User: What chemical problem does a binder face at this site on the UPF0102 protein Trad_0029, from Trueperaceae?

Advisor: It has to cover two kinds of surface at once. A target helix presents leucines and an alanine among glutamines and arginines, while a neighboring strand offers backbone hydrogen bonds beside more nonpolar side chains. The difficulty is to bury the greasy parts without stranding polar groups away from water.

User: Here are the sequences.

Target: MRHWAEEVAKAHLQRLGYRVVAENYRVRGAEIDLIAEAEGVLVIVEVKQRRRDRFGTPAEQLTPQKLRRLQQAALLYLAERYGRDDLPLRFDAVLVSGSRERYRLEHLQRIL

Starting minibinder, 71 residues: MEEYESDKFKVIREENDDGTITIRVYEKDGDRLRLILRLVQRDGLLYVIFVPAKNPPETLRIAAEALEELQ

Structure prediction before any mutation:
Amino acid sequence: MRHWAEEVAKAHLQRLGYRVVAENYRVRGAEIDLIAEAEGVLVIVEVKQRRRDRFGTPAEQLTPQKLRRLQQAALLYLAERYGRDDLPLRFDAVLVSGSRERYRLEHLQRIL
Amino acid sequence: MEEYESDKFKVIREENDDGTITIRVYEKDGDRLRLILRLVQRDGLLYVIFVPAKNPPETLRIAAEALEELQ
Repeated sequence: MRHWAEEVAKAHLQRLGYRVVAENYRVRGAEIDLIAEAEGVLVIVEVKQRRRDRFGTPAEQLTPQKLRRLQQAALLYLAERYGRDDLPLRFDAVLVSGSRERYRLEHLQRIL
Repeated sequence: MEEYESDKFKVIREENDDGTITIRVYEKDGDRLRLILRLVQRDGLLYVIFVPAKNPPETLRIAAEALEELQ
């Protein structure tokens, strides 16, 4: 049960005015942490939890392989929810470090 | 220009001079190719453009399968 980092990421998106439409969307071979709508764009969000320092933590970087899996999952999400407007897809990352009580958050938009 | 081809699909990825990336996903139908989806990546957004005369949910599922085979 994963949660405080995703909880603070979700709250952050909501504070920006995004409408979160799905959490932990799982489909064979892929997973999307958060999906939100923001003014005509569907935002696919990967939440990354960093231990200590944003700099020098390469294992948590989004690889080309992960980005491809996110794209696949996004298309499957659209297929499941067909009947909505065709929305361009935006891929974001939210990096969270620290603890539930004392965290830092960095929102990277348009990571494609 | 990059191409990927399998028994079921052909995917063509092109990067244009203006930095736009276009991905065309084709489904094989015998010895013919049928374009089922165009993806356009521009300015950090991915646009999903359906082709006429298809079932959009099924087309998206097929395209996702084709893109998975790109690796």

How do they meet?

Advisor: All structures and changes in binding here come from computation, not measurement. The binder's fifth strand pairs with the target's Leu89 through the backbone of binder Leu46, and the binder's helix lies along the target from Gln72 to Tyr82. Each design is compared with the parent, the best design so far.

User: What does p.Pro57Ala/p.Leu60Ile/p.Arg61Glu do?

Advisor: It is predicted to be harmless, with no clear gain, so the parent stays. All three substitutions are in the binder's helix. Ala57 gives up the proline's contacts with target Ala79 and Tyr82, while Ile60 keeps target Ala79 and trades Leu78 for Tyr82. Glu61 leaves target Leu76 and Ala79 and only grazes Arg28. Gains may offset losses, but they cannot be separated here.

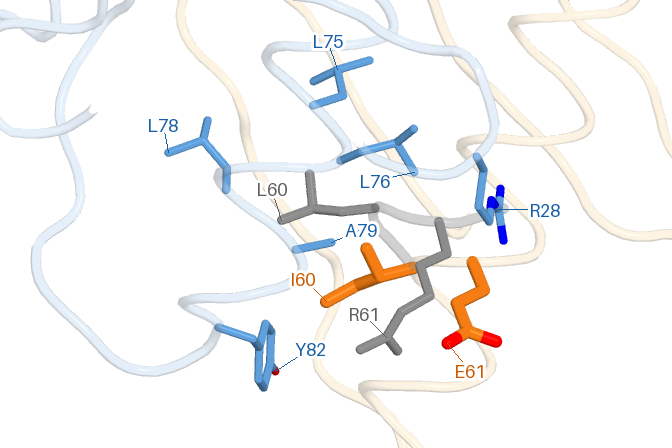
Binder p.Leu60Ile/p.Arg61Glu near target Leu76, Leu78, Ala79 and Tyr82, with old side chains gray, new ones orange and target residues blue. Dashes in these pictures mark polar contacts in a single prediction; a bond that most other predictions lack is treated as absent in the text.

User: And p.Leu60Ser alone?

Advisor: Predicted binding is weaker. Binder Leu60 rests against target Leu78 and Ala79, whereas serine reaches only Ala79. Binder Val48 picks up target Leu78 and Leu89, but a small polar residue is probably a poor cover for this nonpolar patch.

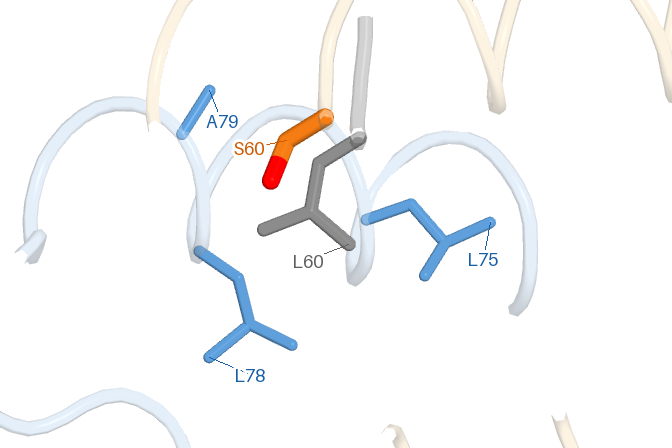
Binder p.Leu60Ser with target Leu75, Leu78 and Ala79.

User: What about p.Leu67Ser, farther along the helix?

Advisor: This design underperforms in silico. The leucine only brushes target Leu75, and the serine meets target Gln72 instead. That exchange explains little, though serine's lower helix propensity and smaller nonpolar surface may matter.

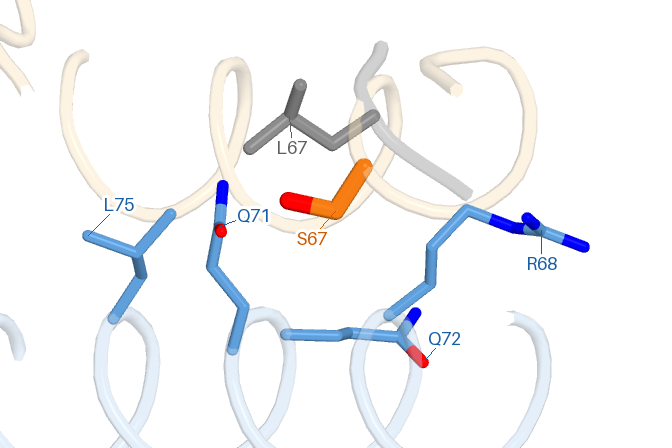
Binder p.Leu67Ser with target Gln71, Gln72 and Leu75.

User: How does p.Leu37Phe fare?

Advisor: It is expected to hurt. Leu37, on the binder's fourth strand, lies just within reach of target Leu75. The phenylalanine finds no lasting contact, and binder Glu68 stops packing against target Gln72. Perhaps the ring disturbs how the binder's helix sits on its sheet.

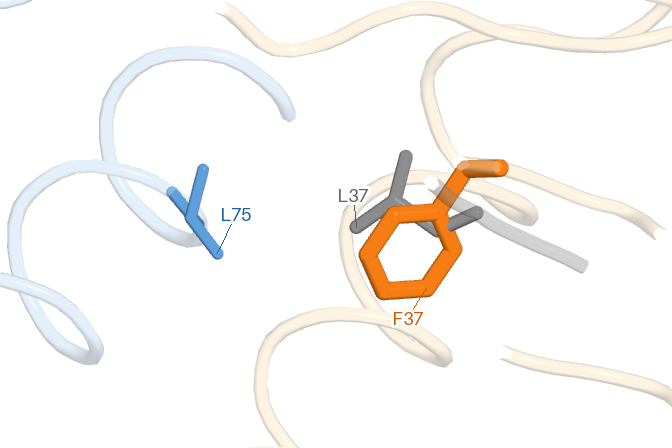
Binder p.Leu37Phe with target Leu75.

User: What happens with p.Tyr47Phe?

Advisor: Predicted binding is essentially unchanged, and the parent is kept. Either ring, on the binder's fifth strand, lies against target Pro88, which suggests that the hydroxyl contributes little. A new contact between binder Leu67 and target Gln72 brings no evident benefit.

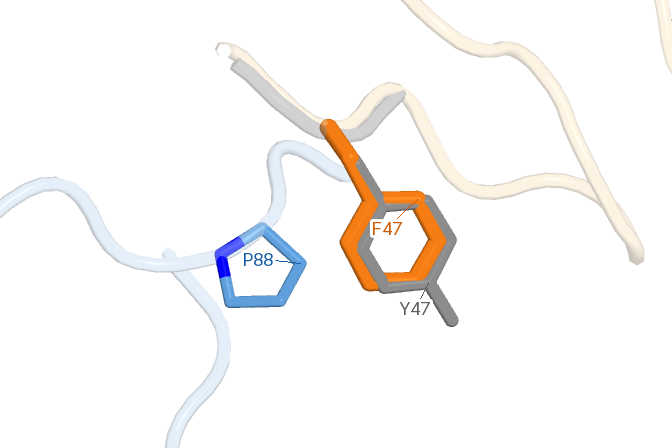
Binder p.Tyr47Phe with target Pro88.

User: And p.Glu68Val?

Advisor: The substitution is predicted to be helpful, and this design becomes the parent. Near the end of the binder's helix, glutamate both hydrogen-bonds to and packs against target Gln72; valine keeps only the packing. Binder Val48 gains target Leu78, and binder Ala64 gains target Leu75. An exposed hydrogen bond competes with water, so closer nonpolar packing may be worth more.

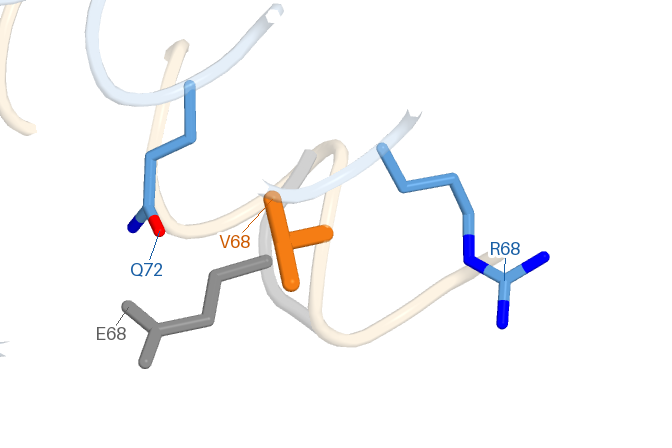
Binder p.Glu68Val with target Arg68 and Gln72.

User: What comes of p.Pro56Ser/p.Leu60Gln/p.Ala64Glu?

Advisor: Predicted binding is far weaker, and the binder can no longer be placed reliably. In the parent, binder Pro56 touches target Tyr82, Leu60 covers target Leu75, Leu78 and Ala79, and Ala64 sits against target Leu75 and Leu76. Making that helix face polar plausibly spoils the match, though no single substitution can be blamed.

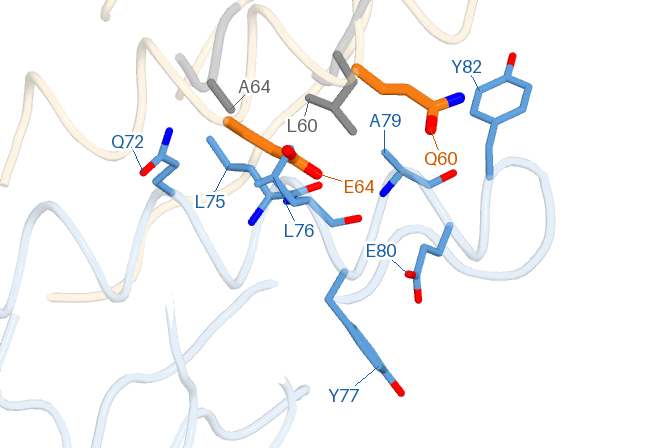
Binder p.Leu60Gln/p.Ala64Glu laid onto the parent's pose, with target Leu75, Leu76 and Ala79.

User: How about p.Leu46Ile/p.Glu65Ala/p.Val68Ala?

Advisor: Together they are predicted to be harmful. Binder Ile46 keeps the backbone pairing and the contact with target Phe91 but no longer packs against Leu89, and binder Gln41 loses target Leu112. In the binder's helix, Ala65 drops the glutamate's faint contacts with target Arg28 and Gln72, while Ala68 still meets Gln72. Thinner strand packing is one possible cause.

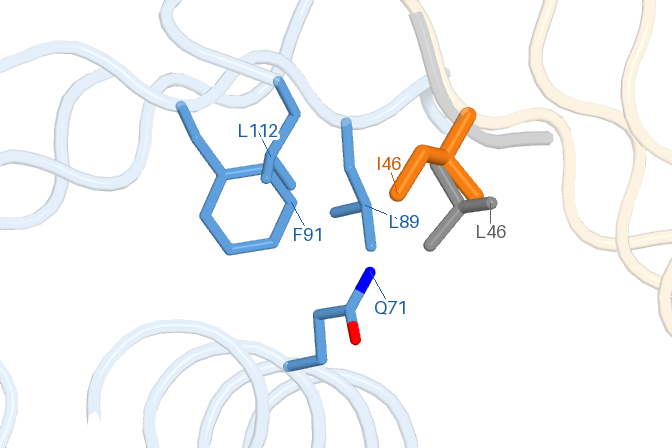
Binder p.Leu46Ile with target Leu89, Phe91 and Leu112.

User: What does p.Leu46Tyr do by itself?

Advisor: It underperforms the parent in silico. Tyrosine retains the backbone pairing and target Phe91 and reaches target Leu112, while binder Leu67 gains target Leu75. As in the isoleucine design, however, packing against target Leu89 disappears and binder Gln41 loses Leu112. Leucine's shape seems to suit this spot better than either replacement.

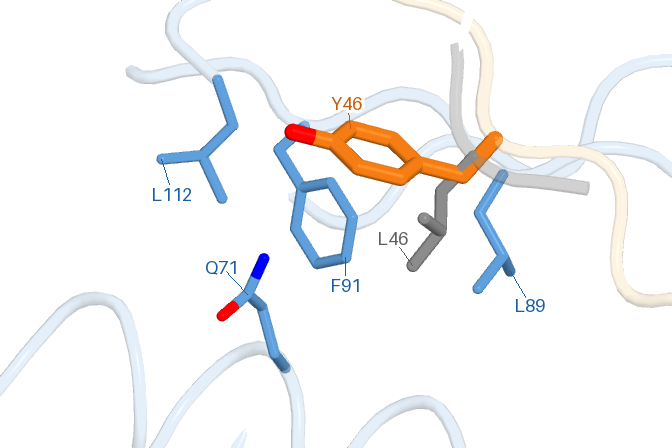
Binder p.Leu46Tyr with target Leu89, Phe91 and Leu112.

User: And p.Val48Ile/p.Ala53Gly/p.Lys54Glu?

Advisor: This design outperforms in silico and takes over as parent. On the binder's fifth strand, Val48 touches target Leu75 and Leu78, while Ile48 touches only Leu75. Binder loop positions 53 and 54 have no persistent target contact before or after. The contacts do not explain the gain, which belongs to the three substitutions as a group.

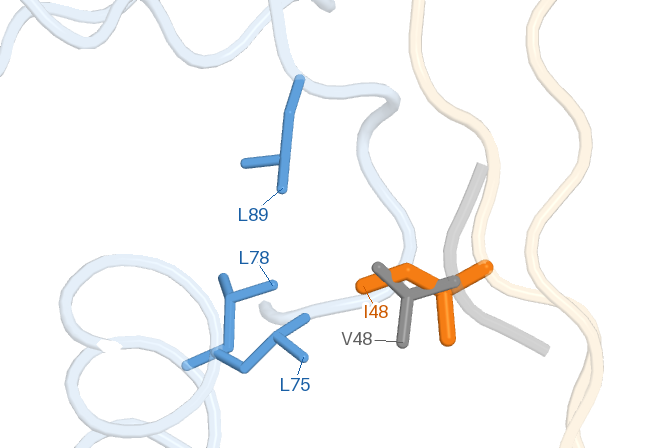
Binder p.Val48Ile with target Leu75, Leu78 and Leu89.

User: What is the effect of p.Phe50Leu/p.Arg61Pro/p.Gln71His?

Advisor: The combination is expected to hurt, despite added contacts. Binder Leu50, in a loop, meets target Asp85 more fully than the phenylalanine does, and binder Ile48 gains target Leu89. The binder's terminal His71 turns a glancing contact with target Arg68 into packing and a backbone hydrogen bond. Binder Pro61 keeps target Leu76 and Ala79, but proline lacks the amide hydrogen used within a helix, so strain is a possible, untested cause.

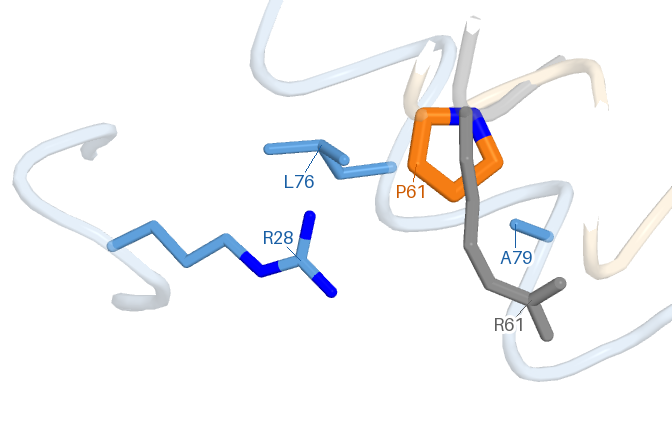
Binder p.Arg61Pro with target Arg28, Leu76 and Ala79.

User: How does p.Gln41Met turn out?

Advisor: Predicted binding is stronger, making this the new parent. Both residues, on the binder's fourth strand, contact target Leu112, but methionine offers a nonpolar tip in place of an amide, probably a better partner for leucine. The binder's helix also adds contacts: Ala64 forms a backbone hydrogen bond to target Gln72, Leu67 meets target Gln71, and Val68 meets target Arg68.

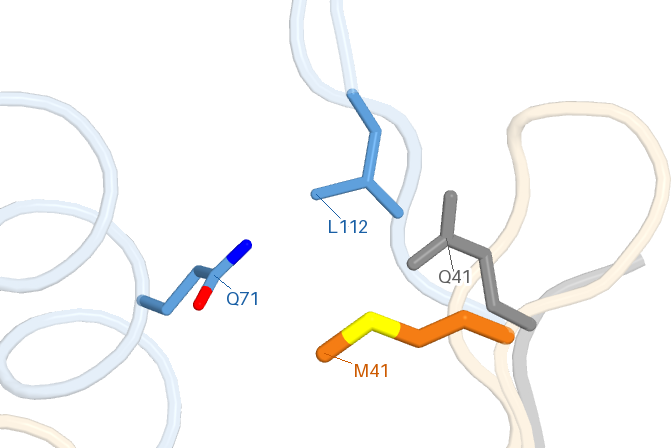
Binder p.Gln41Met with target Gln71 and Leu112.

User: What about p.Arg61Lys/p.Ala64Glu/p.Leu67Gly?

Advisor: It is predicted to be very harmful, leaving no trustworthy docked structure. In the parent, binder Arg61 contacts target Leu76, Ala64 nestles among target Gln72, Leu75 and Leu76, and Leu67 covers target Gln71 and Leu75. Both designs containing Glu64 lose their placement, which hints that a larger, charged residue fits badly there, but it is never tested alone. Glycine could also loosen the helix.

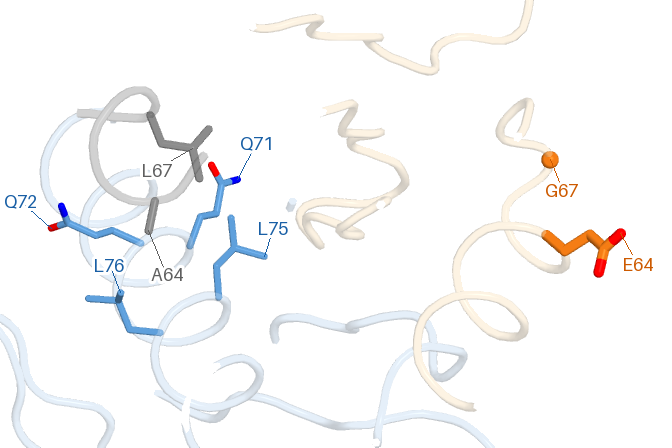
Binder p.Ala64Glu/p.Leu67Gly laid onto the parent's pose, with target Gln71, Gln72, Leu75 and Leu76.

User: And p.Leu60Val/p.Ala63Ile/p.Val68Gln?

Advisor: This design underperforms badly in silico, with no dependable pose. The parent's Leu60 covers target Leu78 and Ala79, its Ala63 skims target Leu75, and its Val68 meets target Arg68, Arg69 and Gln72. Shortening the first, enlarging the second or making the third polar could each disturb the helix's fit; their shares are unknown.

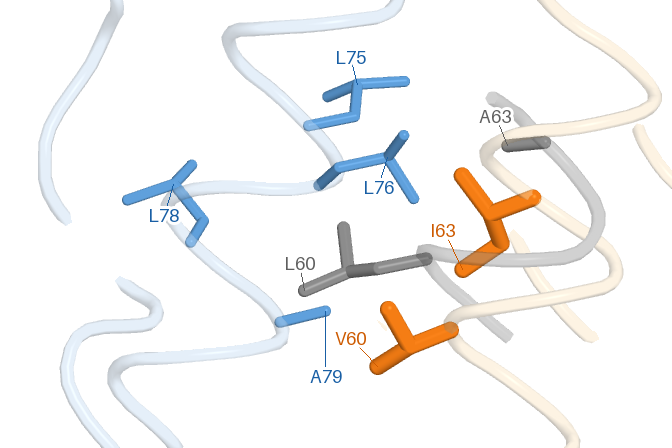
Binder p.Leu60Val/p.Ala63Ile laid onto the parent's pose, with target Leu75, Leu78 and Ala79.

User: What does p.Pro57Ala do alone?

Advisor: Here predicted binding is weaker. Near the start of the binder's helix, proline touches target Ala79 and Tyr82, whereas alanine keeps only Ala79. Binder Leu45 also loses target Pro88, and binder Val68 loses target Arg68. The earlier design with Ala57 holds level, possibly because its Ile60 takes over Tyr82, although its parent differs too.

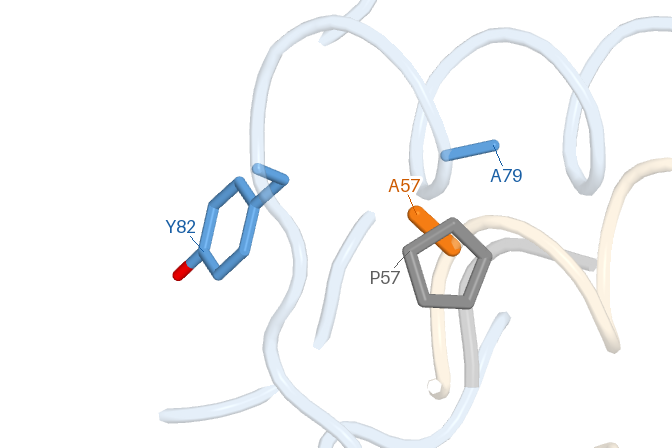
Binder p.Pro57Ala with target Ala79 and Tyr82.

User: How does p.Phe50Leu/p.Arg61Phe/p.Leu67Phe do?

Advisor: It is expected to hurt a great deal. Binder Leu50 loses target Asp85, although Phe61 adds target Ala79 to Leu76 and Phe67 keeps target Gln71 and Leu75. Elsewhere, binder Pro57 loses target Ala79, Ala64 loses its hydrogen bond to target Gln72, and Val68 loses target Arg69. The bulky rings may shift the helix, but none of these substitutions is isolated.

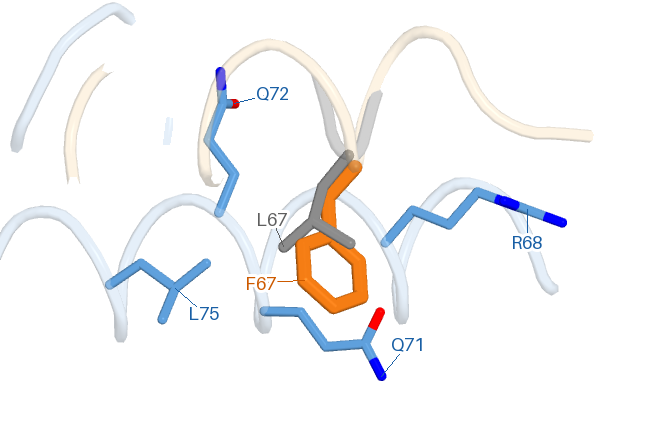
Binder p.Leu67Phe with target Gln71, Gln72 and Leu75.

User: And p.Ala63Pro?

Advisor: Predicted binding is much weaker, and no convincing complex emerges. Binder Ala63 has only marginal contact with target Leu75, so the likely cause is structural: a mid-helix proline breaks backbone hydrogen bonding and could misalign the neighbors that face the target.

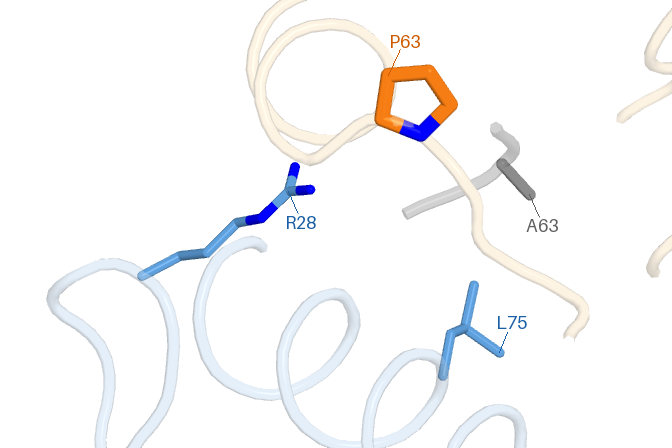
Binder p.Ala63Pro laid onto the parent's pose, with target Arg28 and Leu75.

User: Which design is best overall?

Advisor: The one carrying p.Gln41Met/p.Val48Ile/p.Ala53Gly/p.Lys54Glu/p.Glu68Val. It far outperforms the starting design in silico, and its interface is predicted with confidence.

Its sequence is: MEEYESDKFKVIREENDDGTITIRVYEKDGDRLRLILRLVMRDGLLYIIFVPGENPPETLRIAAEALVELQ

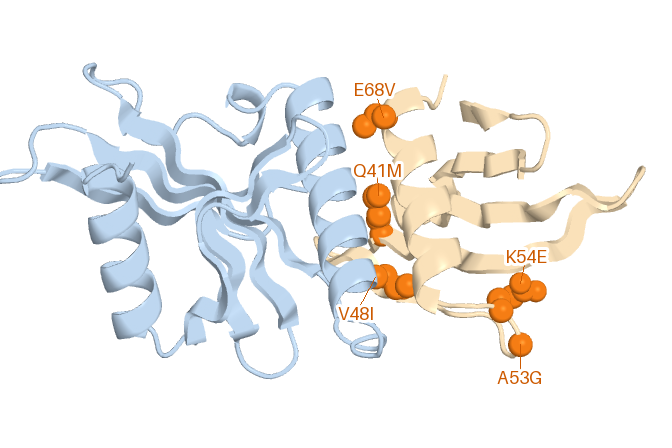
The final complex, with the target pale blue, the binder pale orange and side chains that differ from the start as orange spheres.

User: So what does this target want from a binder?

Advisor: The predictions favor a paired strand beside an intact helix with a mostly nonpolar face. On the strand side, they favor binder Leu46 against target Leu89 and Phe91, methionine at binder position 41 against target Leu112, and either tested aromatic ring at 47 against target Pro88. Binder Asp43 and Leu45 hold target Arg110 and Ile48 meets target Leu75, though their individual worth is untested.

Along the binder's helix, they favor Pro57 at target Tyr82, a sizable aliphatic residue at 60 over target Leu78 and Ala79, Leu67 by target Leu75, and valine over glutamate at 68 beside target Gln72. Alanine at binder positions 63 and 64 looks safest. They disfavor serine at 60 or 67, aromatic bulk at 37 or 46 and proline in mid-helix. Less certainly, because the evidence comes from combined substitutions, they disfavor a charge at 64 and paired aromatic rings at 61 and 67.